Nanobody Design Against a Ubiquitin-Like Domain

The surface this nanobody covers is a face of β-strands, bordered by loops and a short helix, on a ubiquitin-like domain-containing protein from a Gemmatimonadaceae bacterium. It mixes exposed hydrophobic side chains with acidic and basic ones. All structures and effects on binding described here come from computational prediction, not from experiment.

Target sequence: MTSIPFVQSLRTTRDVIRVGDANGAALYVRVEVPDVWDVVRVAASPDASVQSVKSAALAELVPGAEERAWVIKLRGFEVLDESRSLTQAGAVNGTIFLLTHRRRRAVK

Starting nanobody: QVQLQESGGGLVQAGGSLRLSCAASGYTVSDWVNGWYRQAPGKEREFVAAIFEDGQTYYADSVKGRFTISRDNAKNTVYLQMNSLKPEDTAVYYCAARDPDRGRGGYWGQGTQVTVSS

Co-folded model of the target and the binder:
């Protein structure tokens, strides 16, 4: 018997979301959203803002989110100025952001 | 097959400490995202802590500074050290694991009860 076709149940044959004008080199980062037990993978221009990456992740995983109620963190700390570019905030290829609600949110 | 088994829950007085363990099989804990979630009666499950494959840790704001997630790769076990416990921490605690290279498809343990008396 074949195992559960988990790969087939993923609707994202396009797991990577593009942010910014990535005609040149892109940073590949991921945004973990523990409130919904899910993740998005992002190919972003290094000039793209942290806010644009946050917005893309919320649009995908938490449609209708009030963005001001959500915090994006890098290496354990909130990114206070989300207008900074990914590079200015210290992101590199393989960076893992955490994006979570400032108030507790159900995991489902 | 992936299996997660929590242990270490129990009854403790406010201000006390507990250490939860999550014995994992079917994957290597250092290769995956591992986390702890909790669910209080009548509430939805909420995030507590995560440790990513690169060793970075993240915490819910309500537990930061009091709880520490860690792993022992030799024992393939994930831990949650809970200090300065409050009655608000009373919940069933769940171990969770997810392959970071795939999308949705995480695994959950059966849960362990933590009760903090005032």
């Amino acid at each position: 018997m074949t195992s559960i076709p988990f790969v087939q149940s993923l609707r994202t044959t396009r797991d990577v979301i593009r942010v910014g004008d990535a005609n040149g080199a892109a940073l590949y980062v991921r945004v973990e959203v523990p409130d919904v037990w899910d993740v998005v993978r992002v190919a972003a221009s290094p000039d793209a803002s942290v806010q644009s990456v946050k917005s893309a992740a919320l649009a995908e995983l938490v449609p209708g989110a009030e963005e001001r109620a959500w915090v994006i963190k890098l290496r354990g700390f909130e990114v206070l100025d989300e207008s900074r570019s990914l590079t200015q905030a210290g992101a590199v290829n393989g960076t893992i952001f955490l994006l979570t609600h400032r108030r507790r949110r159900a995991v489902k | 097959q992936v299996q997660l088994q929590e242990s270490g829950g129990g009854l403790v007085q406010a201000g006390g400490s507990l250490r939860l363990s999550c014995a994992a099989s079917g994957y290597t804990v250092s290769d995956w995202v591992n986390g702890w979630y909790r669910q209080a009666p009548g509430k939805e499950r909420e995030f507590v802590a995560a440790i990513f494959e690169d060793g970075q840790t993240y915490y819910a704001d309500s537990v930061k500074g009091r709880f520490t997630i860690s792993r022992d790769n030799a024992k393939n076990t994930v831990y949650l050290q809970m200090n300065s416990l409050k009655p608000e921490d009373t919940a069933v605690y769940y171990c969770a694991a997810r392959d970071p290279d795939r999308g949705r498809g995480g695994y959950w343990g059966q849960g362990t009860q933590v009760t903090v008396s005032s």

Residues are numbered sequentially along each chain, without an antibody numbering scheme. In the starting model, the binder's Tyr37, Ala96, Arg98 and Trp108 gather around target Trp37, while binder Phe47 rests on target Pro34. The binder's CDR2 loop lies across the strands, and CDR3 runs toward target Asp38 and Arg41. Each variant is made from, and compared with, the best design so far, called the parent.

The mutation E53S is predicted to be deleterious. In the parent, Glu53 of CDR2 forms a salt bridge with target Arg30; with serine there, no reliable pose emerges. Serine is probably too short to engage the arginine well.

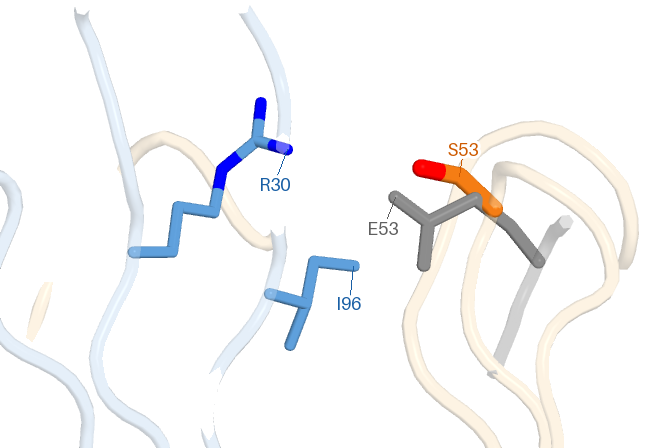
E53S near target Arg30 and Ile96, with the old side chain in gray, the new one in orange and target residues in blue. Dashes in these pictures mark polar contacts in a single prediction; only those that persist from model to model count as bonds in the text.

R98V+G106V, in CDR3, is predicted to be strongly deleterious. Binder Arg98 pairs with target Glu32 and lies against target Trp37 and Val39, whereas binder Gly106 only grazes that tryptophan. The variant cannot be placed with confidence. Valine lacks arginine's charge and reach, a plausible cause, but the two mutations cannot be separated.

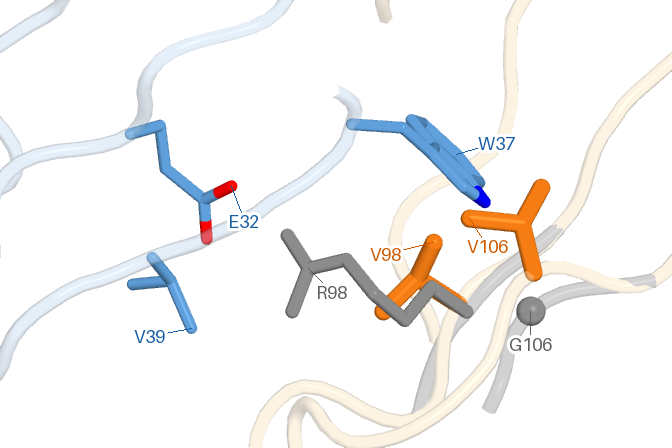
R98V+G106V laid onto the parent's pose, with target Glu32, Trp37 and Val39.

For G103R, the predicted effect is neutral. Binder Gly103 has no consistent partner, while the arginine forms a salt bridge with target Glu60. Backbone hydrogen bonds also appear from binder Ala97 and Arg104 to target Trp37 and Asp38, respectively. Extra contacts do not guarantee a better design, and the parent stays.

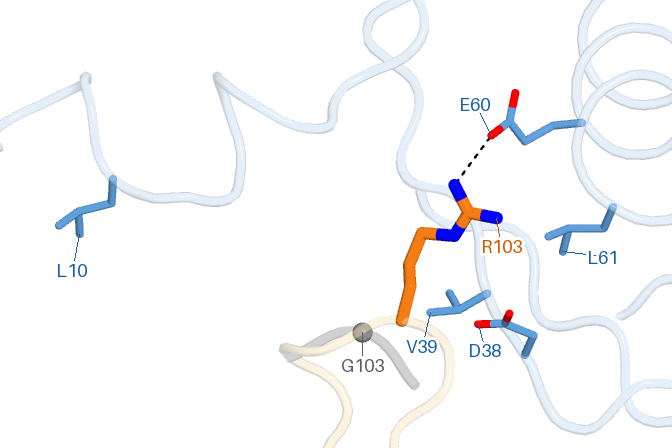
G103R with target Leu10, Asp38, Val39, Glu60 and Leu61.

E53K is predicted to be strongly deleterious. The binder gives up the glutamate that pairs with target Arg30, and its placement becomes uncertain. Lysine would set one positive charge against another, so repulsion is a likely explanation.

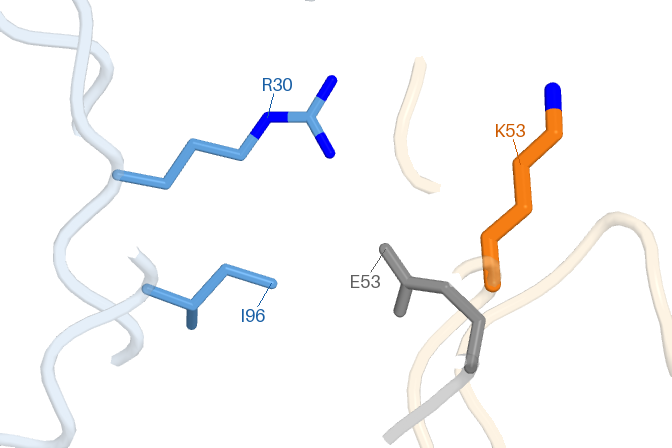
E53K beside target Arg30 and Ile96.

The pair E53W+G106Y is also predicted to be strongly deleterious, and yields no dependable model of the complex. It removes the acidic partner of target Arg30 and puts a large ring where a glycine brushes target Trp37. From this variant alone, either mutation could be responsible.

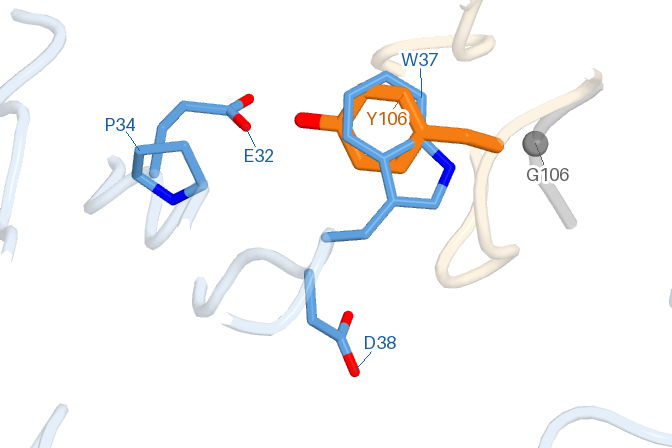
G106Y laid onto the parent's pose, with target Glu32, Pro34, Trp37 and Asp38.

On its own, E53W is predicted to be strongly deleterious, again without a trustworthy pose. The bulky indole is presumably a poor substitute for a polar group facing target Arg30. This mutation suffices to explain the preceding result, leaving the effect of G106Y unknown.

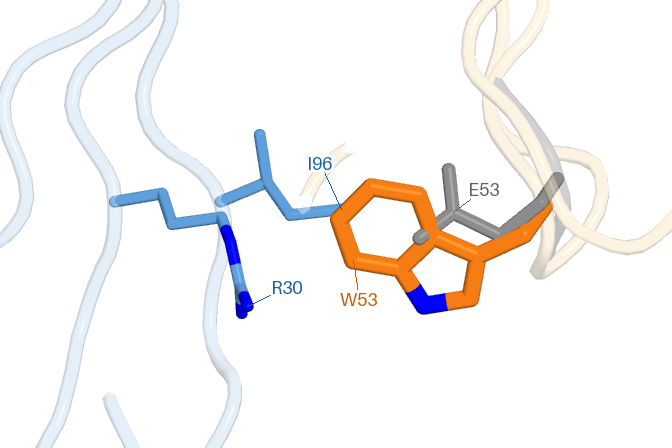
E53W beside target Arg30 and Ile96.

D101N+G103Y is predicted to be deleterious. Binder residue 101 only skims target Arg41, as either aspartate or asparagine, and the new Tyr103 makes similarly faint contact with it. The binder shifts on the target, but these marginal contacts do not explain the loss.

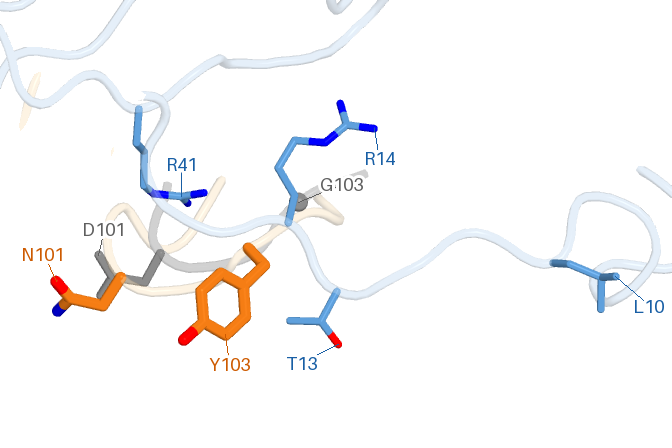
D101N+G103Y with target Leu10, Thr13, Arg14 and Arg41.

In CDR2, Y58N is predicted to be neutral. The parent's tyrosine lies against target Lys73, Gly76 and Leu98 and hydrogen-bonds to the backbone of target Arg75. Asparagine keeps only the Leu98 contact, suggesting that the ring contributes less than its many neighbors imply. The parent is retained.

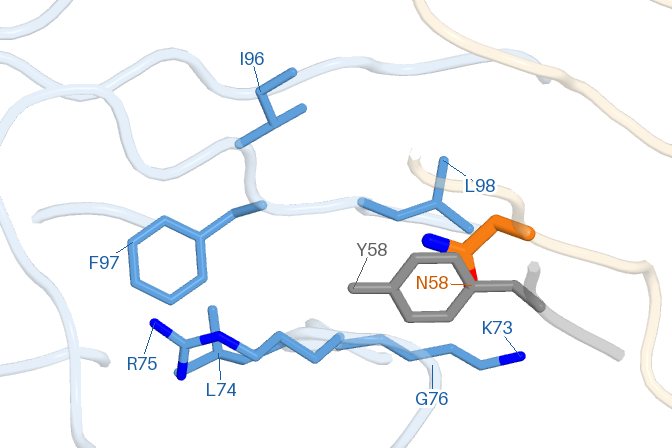
Y58N with target Lys73, Arg75, Gly76, Leu98 and their neighbors.

E53D+G105P is predicted to be beneficial. Binder Asp53 keeps the salt bridge to target Arg30 with a shorter side chain. Where Gly105 has no stable contact, proline packs against target Val7 and Leu10 and makes a backbone hydrogen bond to target Trp37. Binder Arg104 also gains packing and a backbone hydrogen bond with target Asp38. Proline restricts the backbone and may steady CDR3, although this variant cannot divide the credit. Both mutations are carried forward.

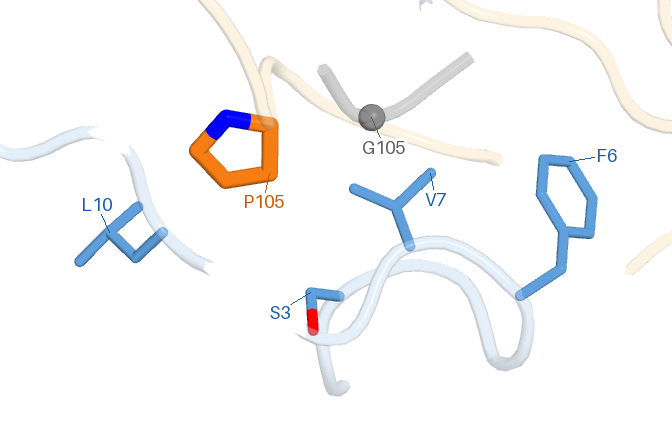
G105P with target Ser3, Phe6, Val7 and Leu10.

Y58E is predicted to be beneficial. In the current parent, Tyr58 contacts target Pro34, Leu98 and Thr100, hydrogen-bonding to the threonine. Glutamate still packs against Leu98 and Thr100 and adds a salt bridge to target Lys73, while binder Arg104 gains contact with target Trp37. Since uncharged asparagine makes little difference at this position, charge pairing is the likely advantage. This variant becomes the parent.

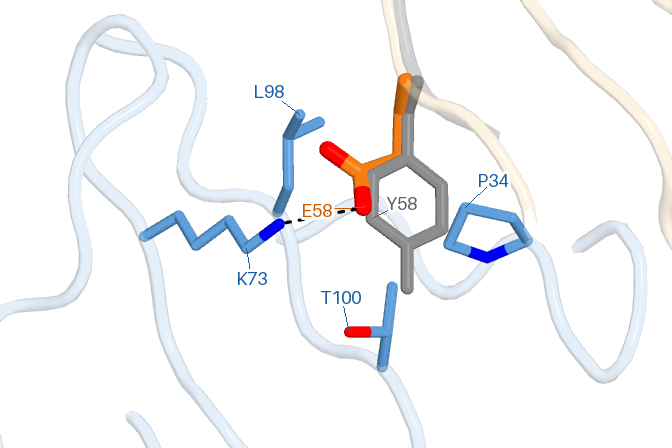
Y58E with target Pro34, Lys73, Leu98 and Thr100.

For D54Y+R102H, the prediction is strongly deleterious. Binder Asp54 rests on target Ile96, and binder Arg102 lightly touches target Thr13 and Val39; neither replacement holds a contact. The pose moves, and binder Arg104 loses its interactions with target Ser9, Trp37 and the Asp38 backbone, ending up near the like-charged target Arg14. Which mutation drives this is unresolved.

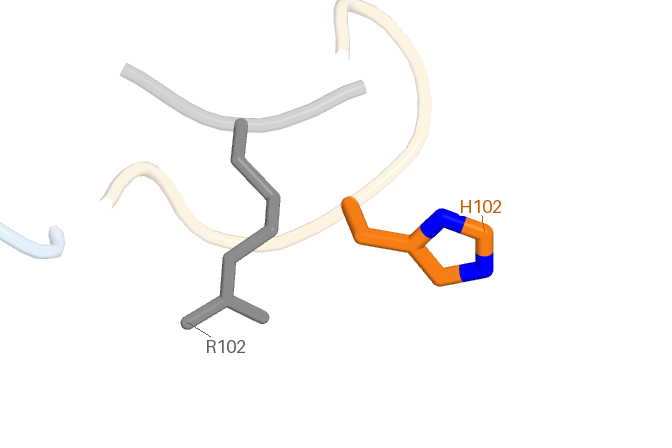
R102H, with the parent laid onto the variant's pose and no target residue near enough to be drawn.

R102K+G103I is predicted to be deleterious. Binder Lys102 loses the arginine's faint contacts. Isoleucine packs against target Thr12, where the glycine skims target Arg11, Thr13, Asp38 and Val39. Although binder Arg98 gains contact with target Asp38, binder Arg104 again loses its hold on target Ser9, Trp37 and the Asp38 backbone. Disturbing Arg104 may cost more than the new packing returns.

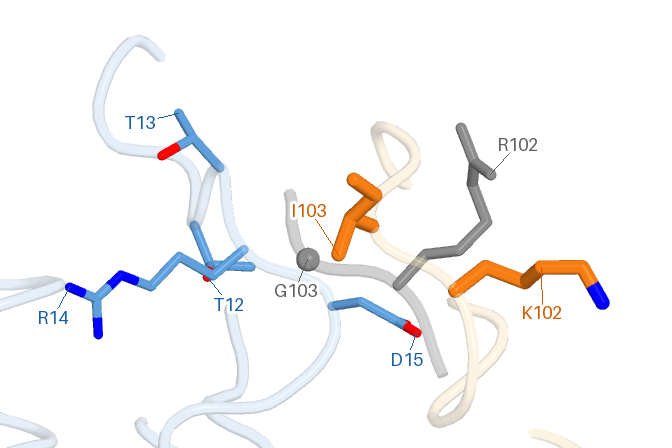
R102K+G103I, with the parent laid onto the variant's pose, near target Thr12, Thr13, Arg14 and Asp15.

F52L+R98K is predicted to be deleterious. Binder Leu52 touches target Glu32 and Leu98 as phenylalanine does. Binder Lys98 preserves the Glu32 salt bridge and the packing on target Trp37, but misses target Val39. Binder Gln56 picks up target Leu98, while binder Arg104 loses hydrogen bonds to target Ser9 and Asp38. Keeping hydrophobicity and charge appears insufficient here, perhaps because the flat ring or the guanidinium group fits better.

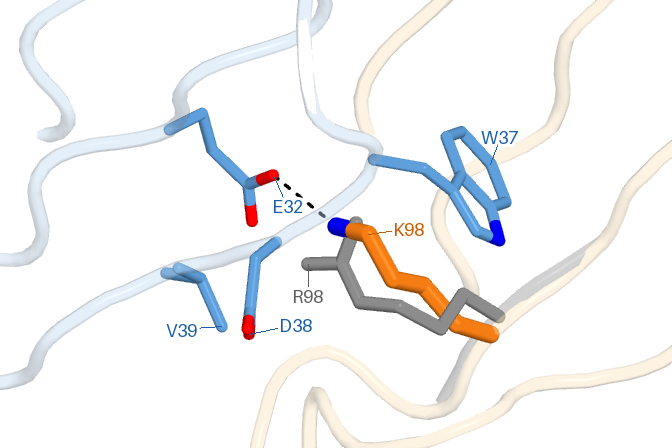
R98K with target Glu32, Trp37, Asp38 and Val39.

The predicted effect of A97W is neutral. Alanine and tryptophan alike make only glancing contact with target Trp37, so the added bulk apparently finds little to bind. The parent is unchanged.

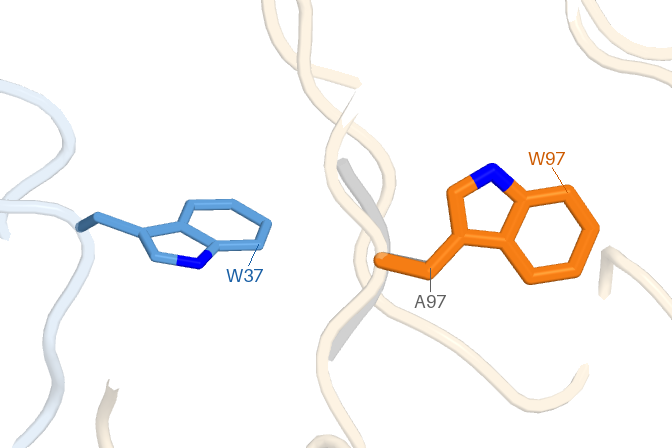
A97W beside target Trp37.

F52Y+D53N is predicted to be beneficial. Binder Tyr52 keeps an aromatic ring against target Glu32 and Leu98. Binder Asn53 exchanges the salt bridge with target Arg30 for a hydrogen bond, and binder Pro100 gains a backbone hydrogen bond to the same arginine. Neither mutation can be credited alone, but position 53 evidently can do without a negative charge in this setting. Both enter the parent.

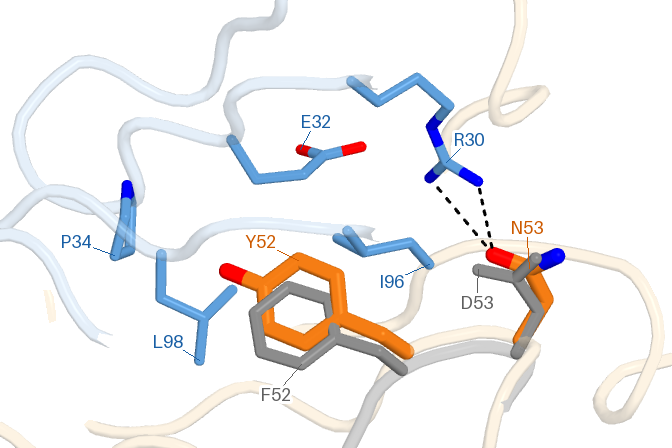
F52Y+D53N with target Arg30, Glu32, Pro34, Ile96 and Leu98.

The reversion P105G is predicted to be strongly deleterious. The parent's proline packs against target Gln8 and Leu10 and makes a backbone hydrogen bond to target Trp37, whereas glycine keeps no lasting contact. The binder moves, its Pro100 loses the bond to target Arg30, and its Arg104 lets go of target Val7 and Ser9. This single mutation isolates the proline's importance and supports the inference that it organizes the surrounding loop.

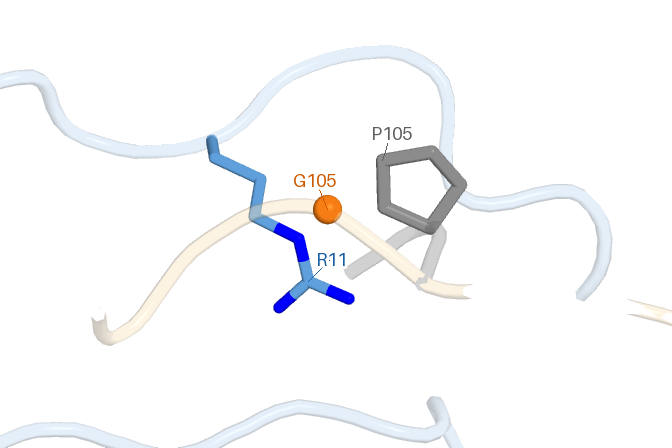
P105G, with the parent laid onto the variant's pose, near target Arg11.

Y52R+E58R is predicted to be strongly deleterious, with no convincing pose. It removes both the ring that covers target Glu32 and Leu98 and the glutamate paired with target Lys73. Repulsion from that lysine and lost aromatic packing are both plausible causes.

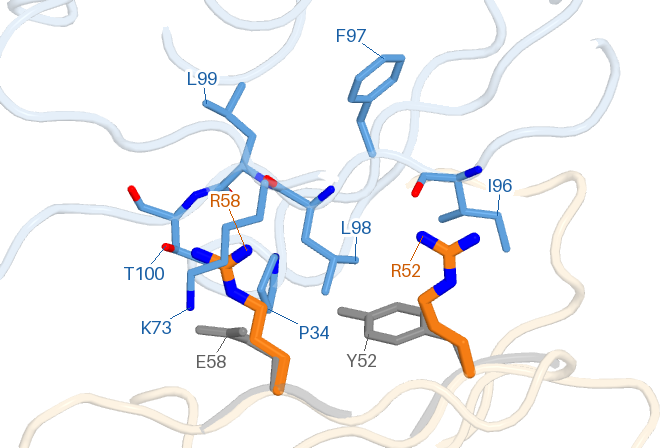
Y52R+E58R laid onto the parent's pose, with target Pro34, Lys73 and the strand from Ile96 to Thr100.

The best design overall is the parent produced by F52Y+D53N. Relative to the start it carries F52Y+E53N+Y58E+G105P, and it is predicted to bind far better, with a confidently modelled interface.

Final nanobody: QVQLQESGGGLVQAGGSLRLSCAASGYTVSDWVNGWYRQAPGKEREFVAAIYNDGQTEYADSVKGRFTISRDNAKNTVYLQMNSLKPEDTAVYYCAARDPDRGRPGYWGQGTQVTVSS

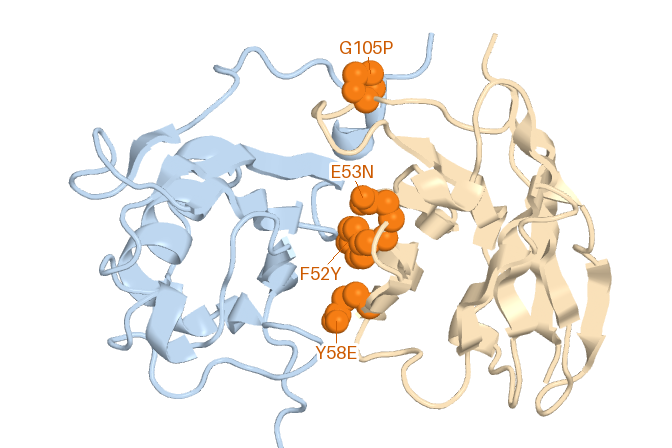
The final complex, with the target in pale blue, the binder in pale orange and side chains that differ from the start as orange spheres.

The predictions favor a binder that encloses target Trp37, here with Val33, Tyr37, Ala96, Arg98 and Trp108. In CDR3, they favor arginine at 98, which pairs with target Glu32 and reaches target Val39, and proline at 105, against target Gln8 and Leu10. Binder Arg104 is never mutated, but it bridges target Ser9 and Asp38, and several poorer variants disturb it. In CDR2, the preferred pattern is an aromatic ring at 52 over target Glu32 and Leu98, a polar partner for target Arg30 at 53 (asparagine in the best design, with aspartate or glutamate also accommodated), and glutamate at 58 facing target Lys73.

The predictions argue against serine, lysine or tryptophan at binder position 53 and against glycine at 105. Less certainly, because the mutations come in pairs, they disfavor arginine at 52 and 58 and replacement of Asp54, Arg98 or Arg102. Larger side chains at 97 or 103 bring no predicted gain.